# Nanobody substitutions against a DUF6522 family protein

The target is a DUF6522 family protein from Roseobacteraceae, or possibly one domain of it.

Target sequence: MKLSLANGQVTVDGADLAPLLAMEPDGLRRKMRDGDVRILSETGEGDDAGRQRVTFWTKQWRVRLTCDAEGVVVKQSRARIGP

Starting nanobody sequence, numbered sequentially: QVQLVESGGGSVQAGGSLRLSCAASGNISNVRAMGWFRQAPGKEREGVAALFIFGRIPYYADSVKGRFTVSLDNAKNTVYLQMNSLKPEDTALYYCAAVSLQYDSPSGKVIITQYWGQGTQVTVSA

A model of the two together, with the target as the first chain:
Amino acid sequence: MKLSLANGQVTVDGADLAPLLAMEPDGLRRKMRDGDVRILSETGEGDDAGRQRVTFWTKQWRVRLTCDAEGVVVKQSRARIGP
Amino acid sequence: QVQLVESGGGSVQAGGSLRLSCAASGNISNVRAMGWFRQAPGKEREGVAALFIFGRIPYYADSVKGRFTVSLDNAKNTVYLQMNSLKPEDTALYYCAAVSLQYDSPSGKVIITQYWGQGTQVTVSA
């Protein structure tokens, strides 16, 4: 998986992200429209220095993607956080 | 385009309090979260607190839970950080941040834009 990092923006394919949040792309679009997907973007530190990390939350899942300066995802974690 | 302007930084002794403000202007319709990051000397910038706009759900780093409170004045498009029981390790440059989120249906892309203020210094002396 690769993210696009341009012009202060991070871009990810909805088709790549949706399965990680246990949904279809159309379901993800609706949840984002409705404000049901929370997001945080941050710069990595320590072993992740020079990398960027993006975290997505729904009621059930937290998905965290860490990418290098080219946008290549080098770490991916997925944790269940609700029923 | 979103512009963020911080205020309220300063010097205080340990145990004291400060309140930071961040006013947002520009095209804010797609903003989904606003919050605060900090960067201590020699360290990477870290998340401190955020408020997710839908539902007004707060998020706090473990190191500040119970001491810091984030809030939003919707009429002024201003987010606040109330910092109580300050410790020397809270010394840092504090940045306001905003995140916009857009699903572009024609392309199928999720577009995430992060905006930053210039920062305001908080110094806590022992």

All structures and binding effects described here are computed rather than measured.

## Mutant 1

The combination p.Phe54Arg + p.Val99Ile + p.Tyr103Ser + p.Ile112Arg is predicted to be severely damaging relative to the starting design, which remains the baseline.

In the baseline, the binder's CDR2 residue Phe54 lies against target Asp34 and Gly35. In CDR3, Val99 meets target Ile39, Tyr103 covers the target's helical residues Gly14, Leu28, Arg29 and Met32, and Ile112 sits among target Val10, Ile39 and Phe56. The mutant cannot be placed reliably. Losing a ring at 103 and putting a charge among nonpolar groups at 112 are plausible causes, but neither is tested alone.

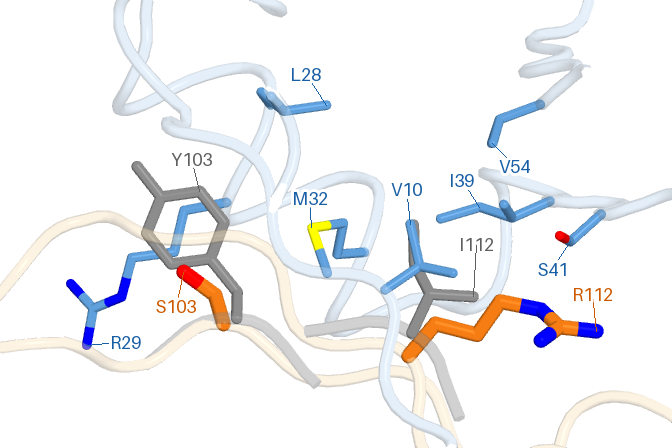
Substitutions p.Ile112Arg and p.Tyr103Ser, with old side chains in gray, new ones in orange and target residues, including Val10, Leu28, Met32 and Ile39, in blue. Here and below, any dashes link polar atoms that lie close in one sampled model; the text follows the consensus of the predictions, so the two can differ.

## Mutant 2

On its own, p.Gly108Asn is predicted to be tolerated, with essentially no change.

This CDR3 position forms a backbone hydrogen bond with target Gly14. Asparagine keeps the bond and also rests against Gly14. Elsewhere, binder Phe52 gains target Leu40, while other contacts lapse, including binder Glu44 with target Glu45. A main-chain bond needs no particular side chain, which may explain the tolerance. The baseline keeps glycine.

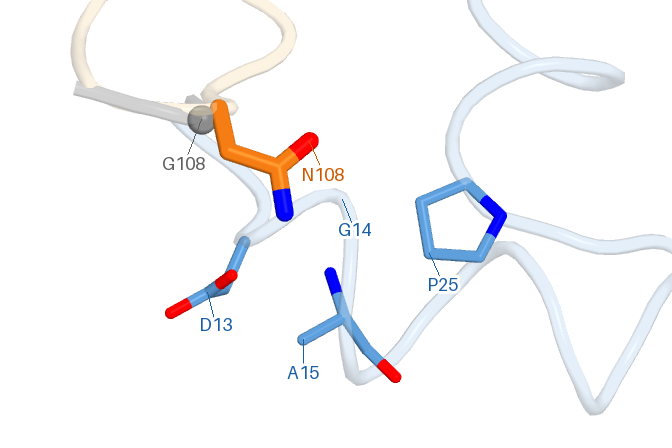
Substitution p.Gly108Asn beside target Asp13, Gly14, Ala15 and Pro25.

## Mutant 3

The CDR3 substitution p.Leu101Trp is predicted to be advantageous.

Leucine touches target Met32 and Ile39. Tryptophan keeps both and extends to target Arg38, probably because its broad ring can span the nonpolar patch and the arginine's long side chain. Binder Phe37 also gains target Glu42, although some packing against target Asp13 and Asp34 is lost. Trp101 joins the baseline.

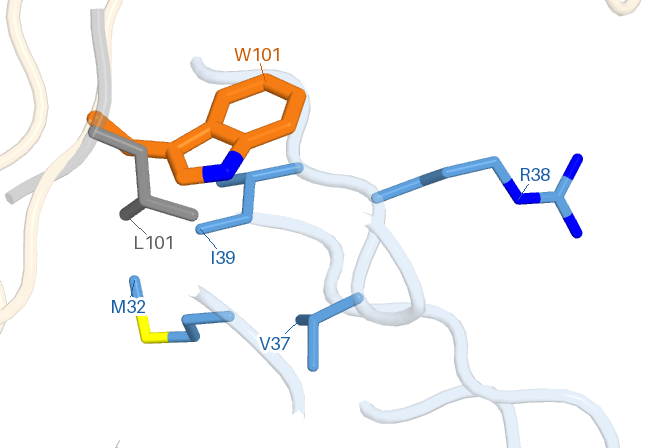
Substitution p.Leu101Trp with target Met32, Val37, Arg38 and Ile39.

## Mutant 4

Together, p.Phe54Val + p.Ser105Tyr + p.Lys109Arg + p.Ile111Phe are predicted to be tolerated, with no net benefit.

Binder Arg109 reproduces the lysine's salt bridge to target Asp13, as expected when the charge is conserved. Tyr105 now leans on target Arg29 and Phe111 on target Gln9 and Thr11, where the old side chains only graze. Meanwhile, binder Val54 draws back from target Gly35, and Thr113 loses its packing against target Gln9. Gains and losses may cancel, or each may matter little. Nothing is carried forward.

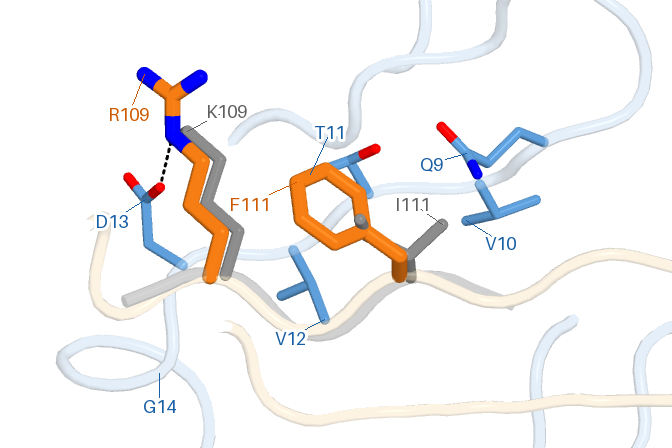
Substitutions p.Lys109Arg and p.Ile111Phe along target Gln9, Thr11 and Asp13.

## Mutant 5

The pair p.Phe52Leu + p.Val110Ala is predicted to be highly damaging.

In the baseline, CDR2 residue Phe52 lies against target Arg38 and Trp57. Binder Val110 pairs its backbone with target Val12 and fits its side chain against Val12 and Met32. The mutant yields no dependable model of the complex. Both substitutions remove nonpolar surface, so either or both could be responsible, and neither is kept.

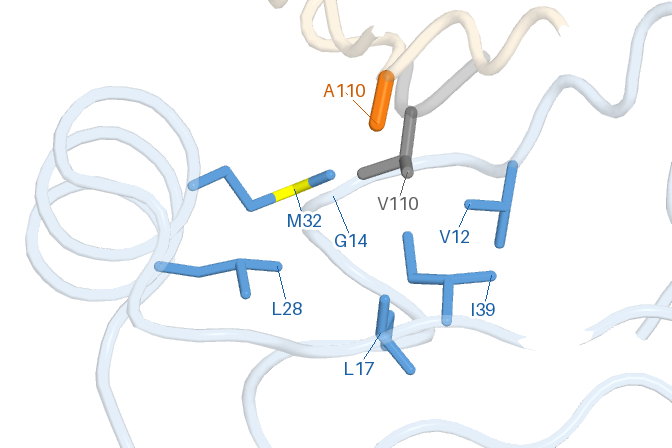
Substitution p.Val110Ala among target Val12, Leu17, Leu28 and Met32.

## Mutant 6

Introducing p.Asn30Ser + p.Gln102Tyr + p.Tyr103Phe + p.Ile112Tyr is predicted to be advantageous, and all four enter the baseline.

The clearest change is at binder position 112. Tyrosine retains the backbone bond to target Val10 and the packing against Val10 and Ile39. It gives up target Phe56, reaches Leu40 and Ser41, and hydrogen-bonds to the Ser41 backbone. A ring tipped with a hydroxyl seems well matched to nonpolar side chains beside an accessible strand backbone, though its contribution is not isolated.

Binder Phe103 covers target Leu28, Arg29 and Met32 as tyrosine does. Position 102 still only brushes target Met32, and CDR1 position 30 makes no lasting contact. In the framework, Glu44 gains target Thr43.

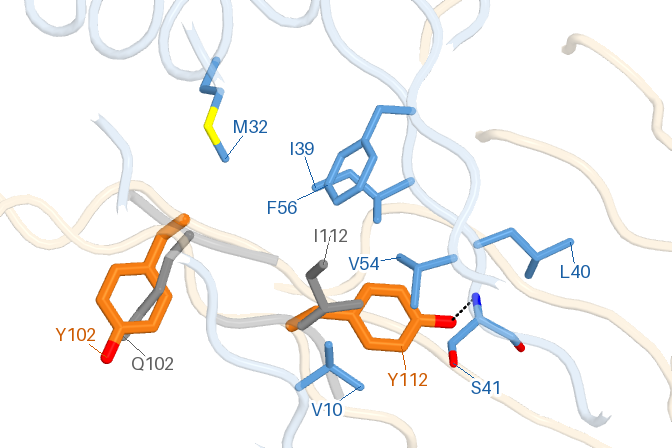
Substitutions p.Ile112Tyr and p.Gln102Tyr with target Val10, Met32, Ile39, Leu40 and Ser41.

## Mutant 7

The set p.Ile57Trp + p.Phe103Tyr + p.Gly108Tyr + p.Tyr112Asn is predicted to be severely damaging, so the baseline stands.

Binder Asn112 still hydrogen-bonds to target Val10 and Ser41, but its packing shrinks to Ile39. Hydrogen bonds from binder Arg45 to target Thr43 and from binder Tyr59 to target Glu42 disappear. Positions 103 and 108 keep their contacts, and the new CDR2 tryptophan adds target Lys59 to Arg38. This suggests that a polar group at 112 cannot stand in for the whole tyrosine.

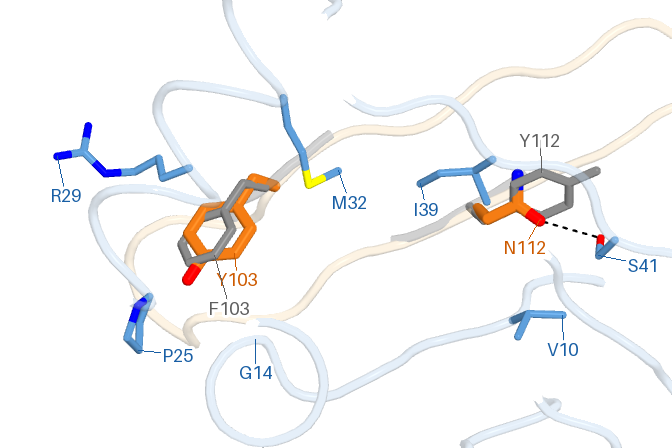
Substitutions p.Tyr112Asn and p.Phe103Tyr with target Val10, Arg29, Met32, Ile39 and Ser41.

## Mutant 8

Combining p.Phe54Tyr + p.Gly108Pro + p.Val110Ile + p.Tyr112Val is predicted to be strongly damaging.

The backbone bonds at binder positions 108, 110 and 112 survive, and Ile110 even adds target Leu17. However, Val112 packs only against target Ile39 and loses the Ser41 bond, while binder Tyr54 merely skims target Gly35 and Arg38. The smaller residue at 112 is a likely cost, and proline may also constrain the loop. The baseline is unchanged.

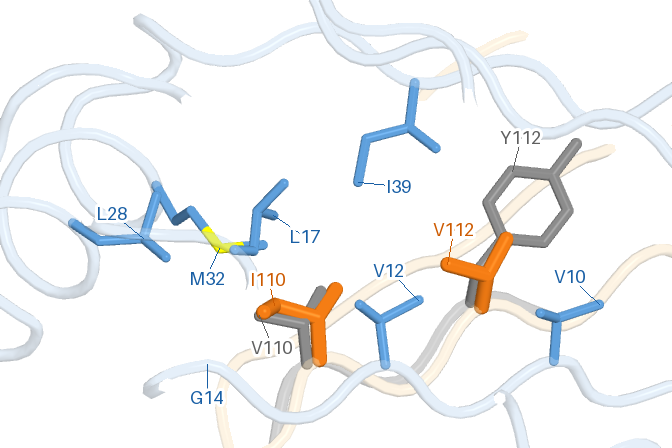
Substitutions p.Val110Ile and p.Tyr112Val with target Val10, Val12, Leu17, Met32 and Ile39.

## Mutant 9

The mutant p.Phe103Leu + p.Ser105Gly + p.Val110Ile + p.Tyr112Trp is predicted to be highly damaging and is set aside.

Binder Trp112 touches target Val10, Thr11, Val12, Ile39, Val54 and Phe56 and hydrogen-bonds to Ser41, but leaves Leu40. Target Leu28 loses binder residue 103 and meets Ile110 instead, while binder Gly105 has no stable partner. The hydrogen bonds from binder Arg45 and Tyr59 are lost again. The bulky tryptophan may disturb the wider fit, a reminder that extensive local contact need not improve a design.

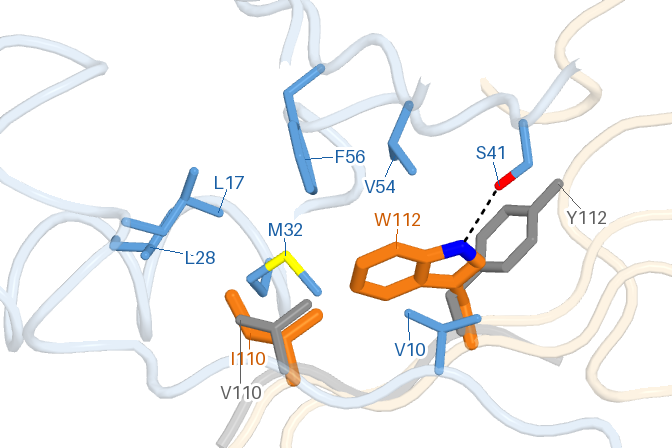
Substitutions p.Tyr112Trp and p.Val110Ile with target Val10, Leu28, Ser41, Val54 and Phe56.

## Mutant 10

Making p.Ile111Gln + p.Tyr112Phe is predicted to be severely damaging.

Without the hydroxyl, binder Phe112 loses the bond to the target's Ser41 backbone and contacts target Val54 and Phe56 in place of Leu40 and Ser41. Binder Gln111 settles against target Thr11. The nanobody shifts, and its framework residues Glu44 and Arg45 let go of target Thr43. The hydroxyl may therefore help set the binder's orientation, although an effect of Gln111 cannot be excluded. The baseline keeps both of its residues.

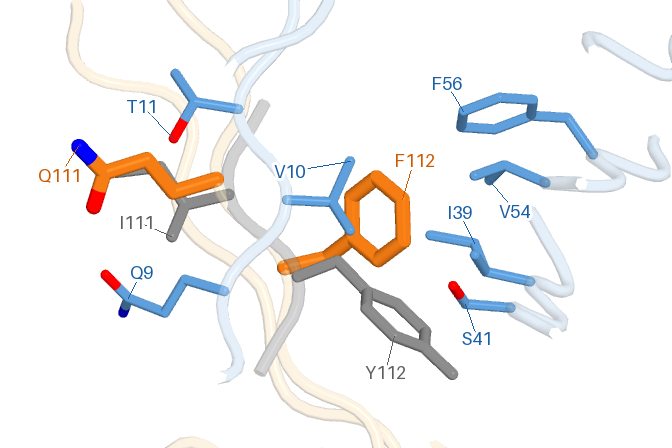
Substitutions p.Tyr112Phe and p.Ile111Gln with target Thr11, Ile39, Ser41, Val54 and Phe56.

## Mutant 11

The double substitution p.Ile57Ser + p.Phe103Gly is predicted to be strongly damaging and is not retained.

In the baseline, binder Ile57 rests on target Arg38, and Phe103 covers target Leu28, Arg29 and Met32. Serine shortens the first side chain and glycine removes the second. No reliable bound arrangement emerges, so lost packing and a more flexible CDR3 are only possible explanations.

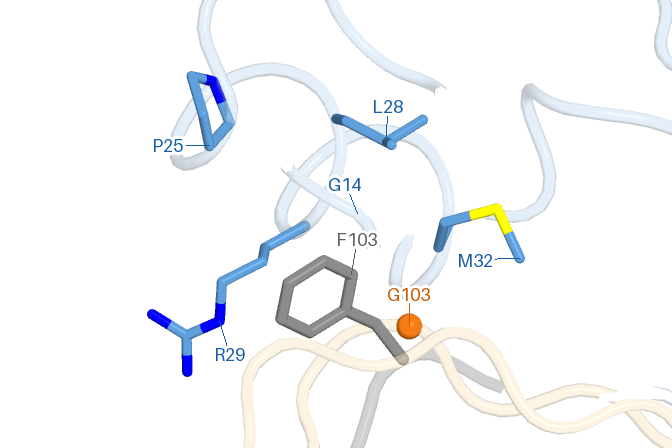
Substitution p.Phe103Gly beside target Leu28, Arg29 and Met32.

## Mutant 12

Pairing p.Phe54Val + p.Val99Ile is predicted to be advantageous, and this mutant becomes the baseline.

Binder Val54 lies against target Gly35, just as phenylalanine does. Ile99 lightly touches target Ile39 and Leu40, where valine grazes only Ile39. These small differences do not explain the gain. Each substitution also appears in a discarded combination (mutants 1 and 4), so a group's outcome is no verdict on each member.

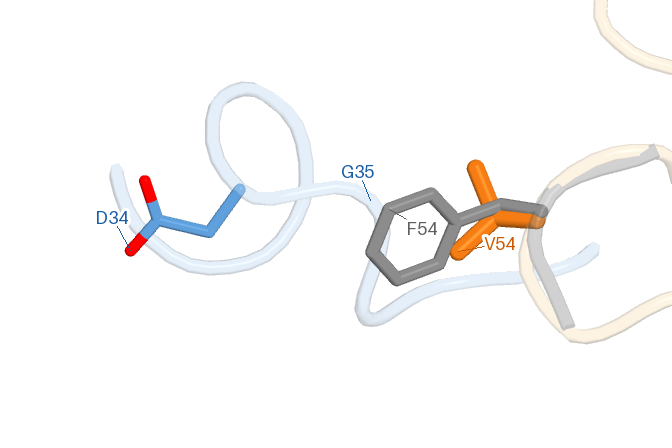
Substitution p.Phe54Val next to target Asp34 and Gly35.

## Mutant 13

Against this baseline, p.Ser29Arg + p.Trp101Tyr + p.Phe103Trp + p.Tyr112Ile is predicted to be damaging.

Binder Tyr101 gains a hydrogen bond to the backbone of target Val37 but loses Met32. Trp103 spreads onto target Gly14 and Pro25, while the CDR1 arginine finds no steady partner. Ile112 returns to target Phe56, giving up Leu40 and Ser41, and binder Tyr59 loses its bond to target Glu42. The added contacts apparently fail to offset the losses, and the baseline holds.

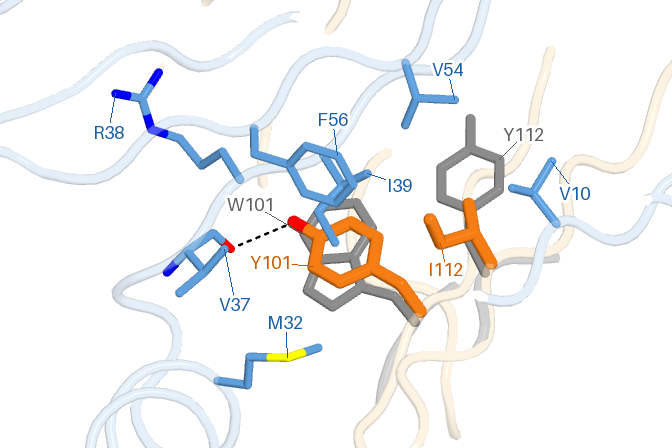
Substitutions p.Tyr112Ile and p.Trp101Tyr with target Val10, Met32, Val37, Ile39 and Phe56.

## Mutant 14

The change p.Phe103Met + p.Tyr112Ile is predicted to be highly damaging and is not adopted.

Binder Met103 keeps target Leu28 and Arg29 but misses Met32. Ile112 again lacks the bond to target Ser41, and the hydrogen bonds from binder Arg45 and Tyr59 go too. The penalty exceeds that of mutant 13, which also carries Ile112. A flexible chain may cover the helix less well than a ring, though the mutants differ elsewhere too.

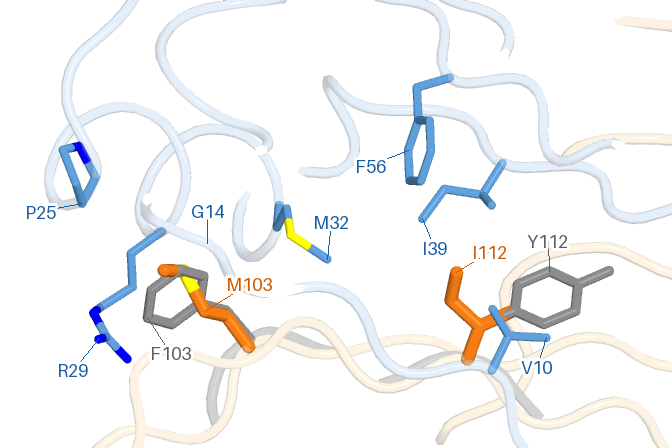
Substitutions p.Tyr112Ile and p.Phe103Met with target Val10, Arg29, Met32, Ile39 and Phe56.

## Mutant 15

Jointly, p.Phe103Glu + p.Tyr112Ser are predicted to be damaging, leaving the baseline in place.

Binder Glu103 forms a salt bridge with target Arg29 and keeps Met32, but loses Leu28. Ser112 holds the backbone bond to target Val10 and packs only against Ile39. Elsewhere, binder Trp101 gains target Val37 and Val110 gains target Leu17, while Arg45 loses its bond to target Thr43. The salt bridge may soften the loss of both rings, but the contacts do not clearly explain why some more conservative mutants fare worse.

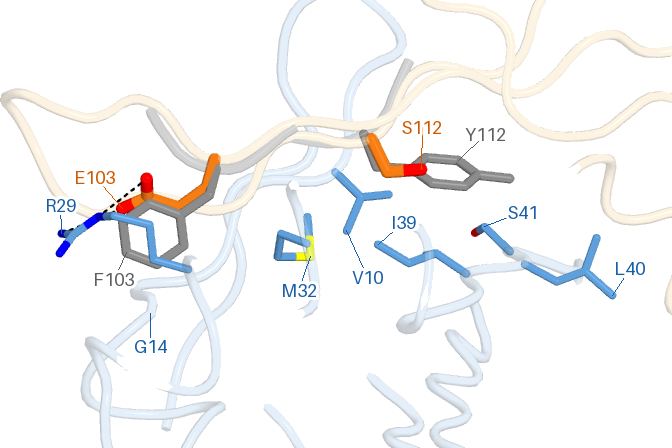
Substitutions p.Tyr112Ser and p.Phe103Glu with target Val10, Arg29, Met32, Ile39 and Ser41.

## Mutant 16

The combination p.Trp101Tyr + p.Phe103Trp + p.Tyr112Ile + p.Gln114Thr is predicted to be damaging.

Much as in mutant 13, binder Tyr101 trades target Met32 for hydrogen bonds, here to the backbones of Val37 and Ile39, and binder Trp103 widens its footprint. Ile112 and Thr114 both forfeit bonds to the target's Ser41 backbone, with the shorter threonine only brushing target Gly8. Binder Tyr59 also loses its bond to target Glu42. The new hydrogen bonds seem not to compensate, and none of the substitutions is kept.

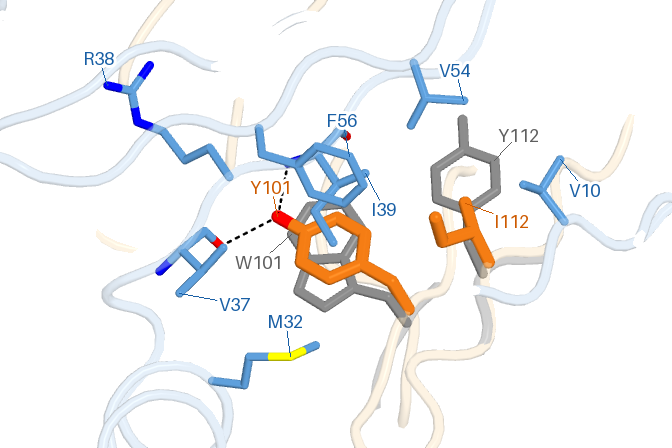
Substitutions p.Tyr112Ile and p.Trp101Tyr with target Val10, Val37, Arg38, Ile39 and Phe56.

## Mutant 17

Applying p.Ile57Leu + p.Phe103Asn + p.Val110Ala + p.Tyr112Asn is predicted to be severely damaging, and the baseline stays.

Binder Ile57, which rests on target Arg38, changes shape. The other substitutions shrink the CDR3 side chains that cover the target's helix at Leu28 and Met32 and its strands at Val10, Val12 and Ile39. The mutant has no trustworthy placement, plausibly because so much nonpolar contact is removed at once.

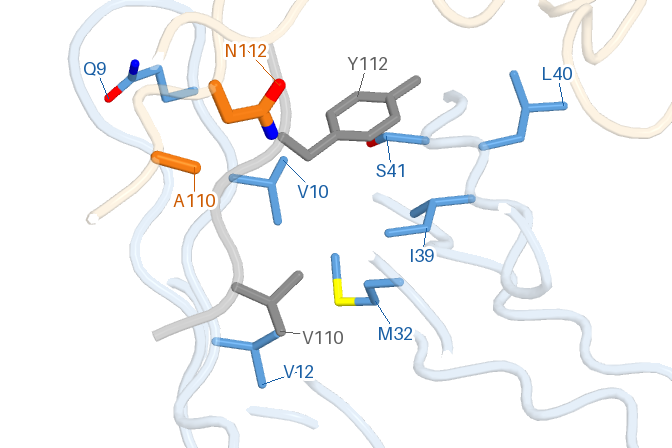
Substitutions p.Tyr112Asn and p.Val110Ala, laid onto the baseline's pose, with target Val10, Val12, Met32, Ile39 and Ser41.

## The resulting design

The best design is mutant 12, which carries p.Asn30Ser + p.Phe54Val + p.Val99Ile + p.Leu101Trp + p.Gln102Tyr + p.Tyr103Phe + p.Ile112Tyr relative to the start. It is predicted to be far better than the starting nanobody, and its interface is modelled with confidence.

Final sequence: QVQLVESGGGSVQAGGSLRLSCAASGNISSVRAMGWFRQAPGKEREGVAALFIVGRIPYYADSVKGRFTVSLDNAKNTVYLQMNSLKPEDTALYYCAAISWYFDSPSGKVIYTQYWGQGTQVTVSA

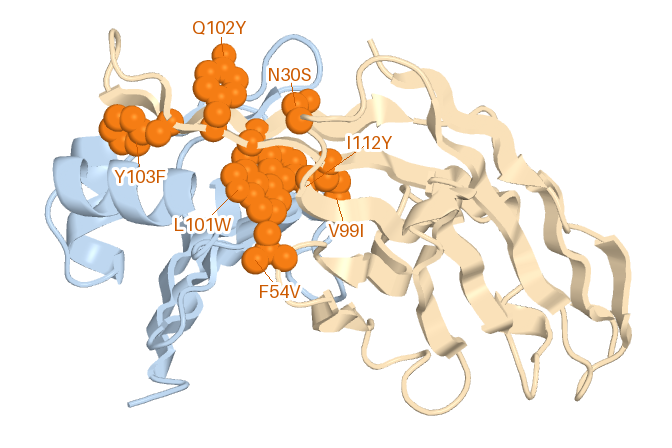
The whole final complex, with the target in pale blue, the binder in pale orange and side chains that differ from the start as orange spheres.

## What this target wants from a binder

The predictions favor a CDR3 that runs alongside a target strand, with binder positions 108, 110 and 112 making backbone bonds to target Gly14, Val12 and Val10. Around these, lysine or arginine at 109 pairs with target Asp13, Thr113 bonds to target Gln9, and Gln114 bonds to the backbone of target Ser41.

The preferred designs add aromatic side chains to this pairing. Tyrosine at 112 combines nonpolar packing with a bond to the target's Ser41 backbone, and every mutant replacing it fares worse, although always alongside other substitutions. Tryptophan at 101, the only gain isolated by a single substitution, spans target Met32, Arg38 and Ile39. Phenylalanine at 103 covers target Leu28, Arg29 and Met32, while valine at 110 fits against target Val12 and Met32.

Outside CDR3, the models favor keeping binder Phe52, Ile57 and Tyr59 against the target surface formed by Arg38, Leu40, Glu42 and Trp57, and framework Arg45 bonded to target Thr43.

The predictions argue against combinations that shrink binder positions 52, 103 or 110, or that strip the ring or hydroxyl from 112. Extra contacts elsewhere do not make up for those losses in any mutant tried.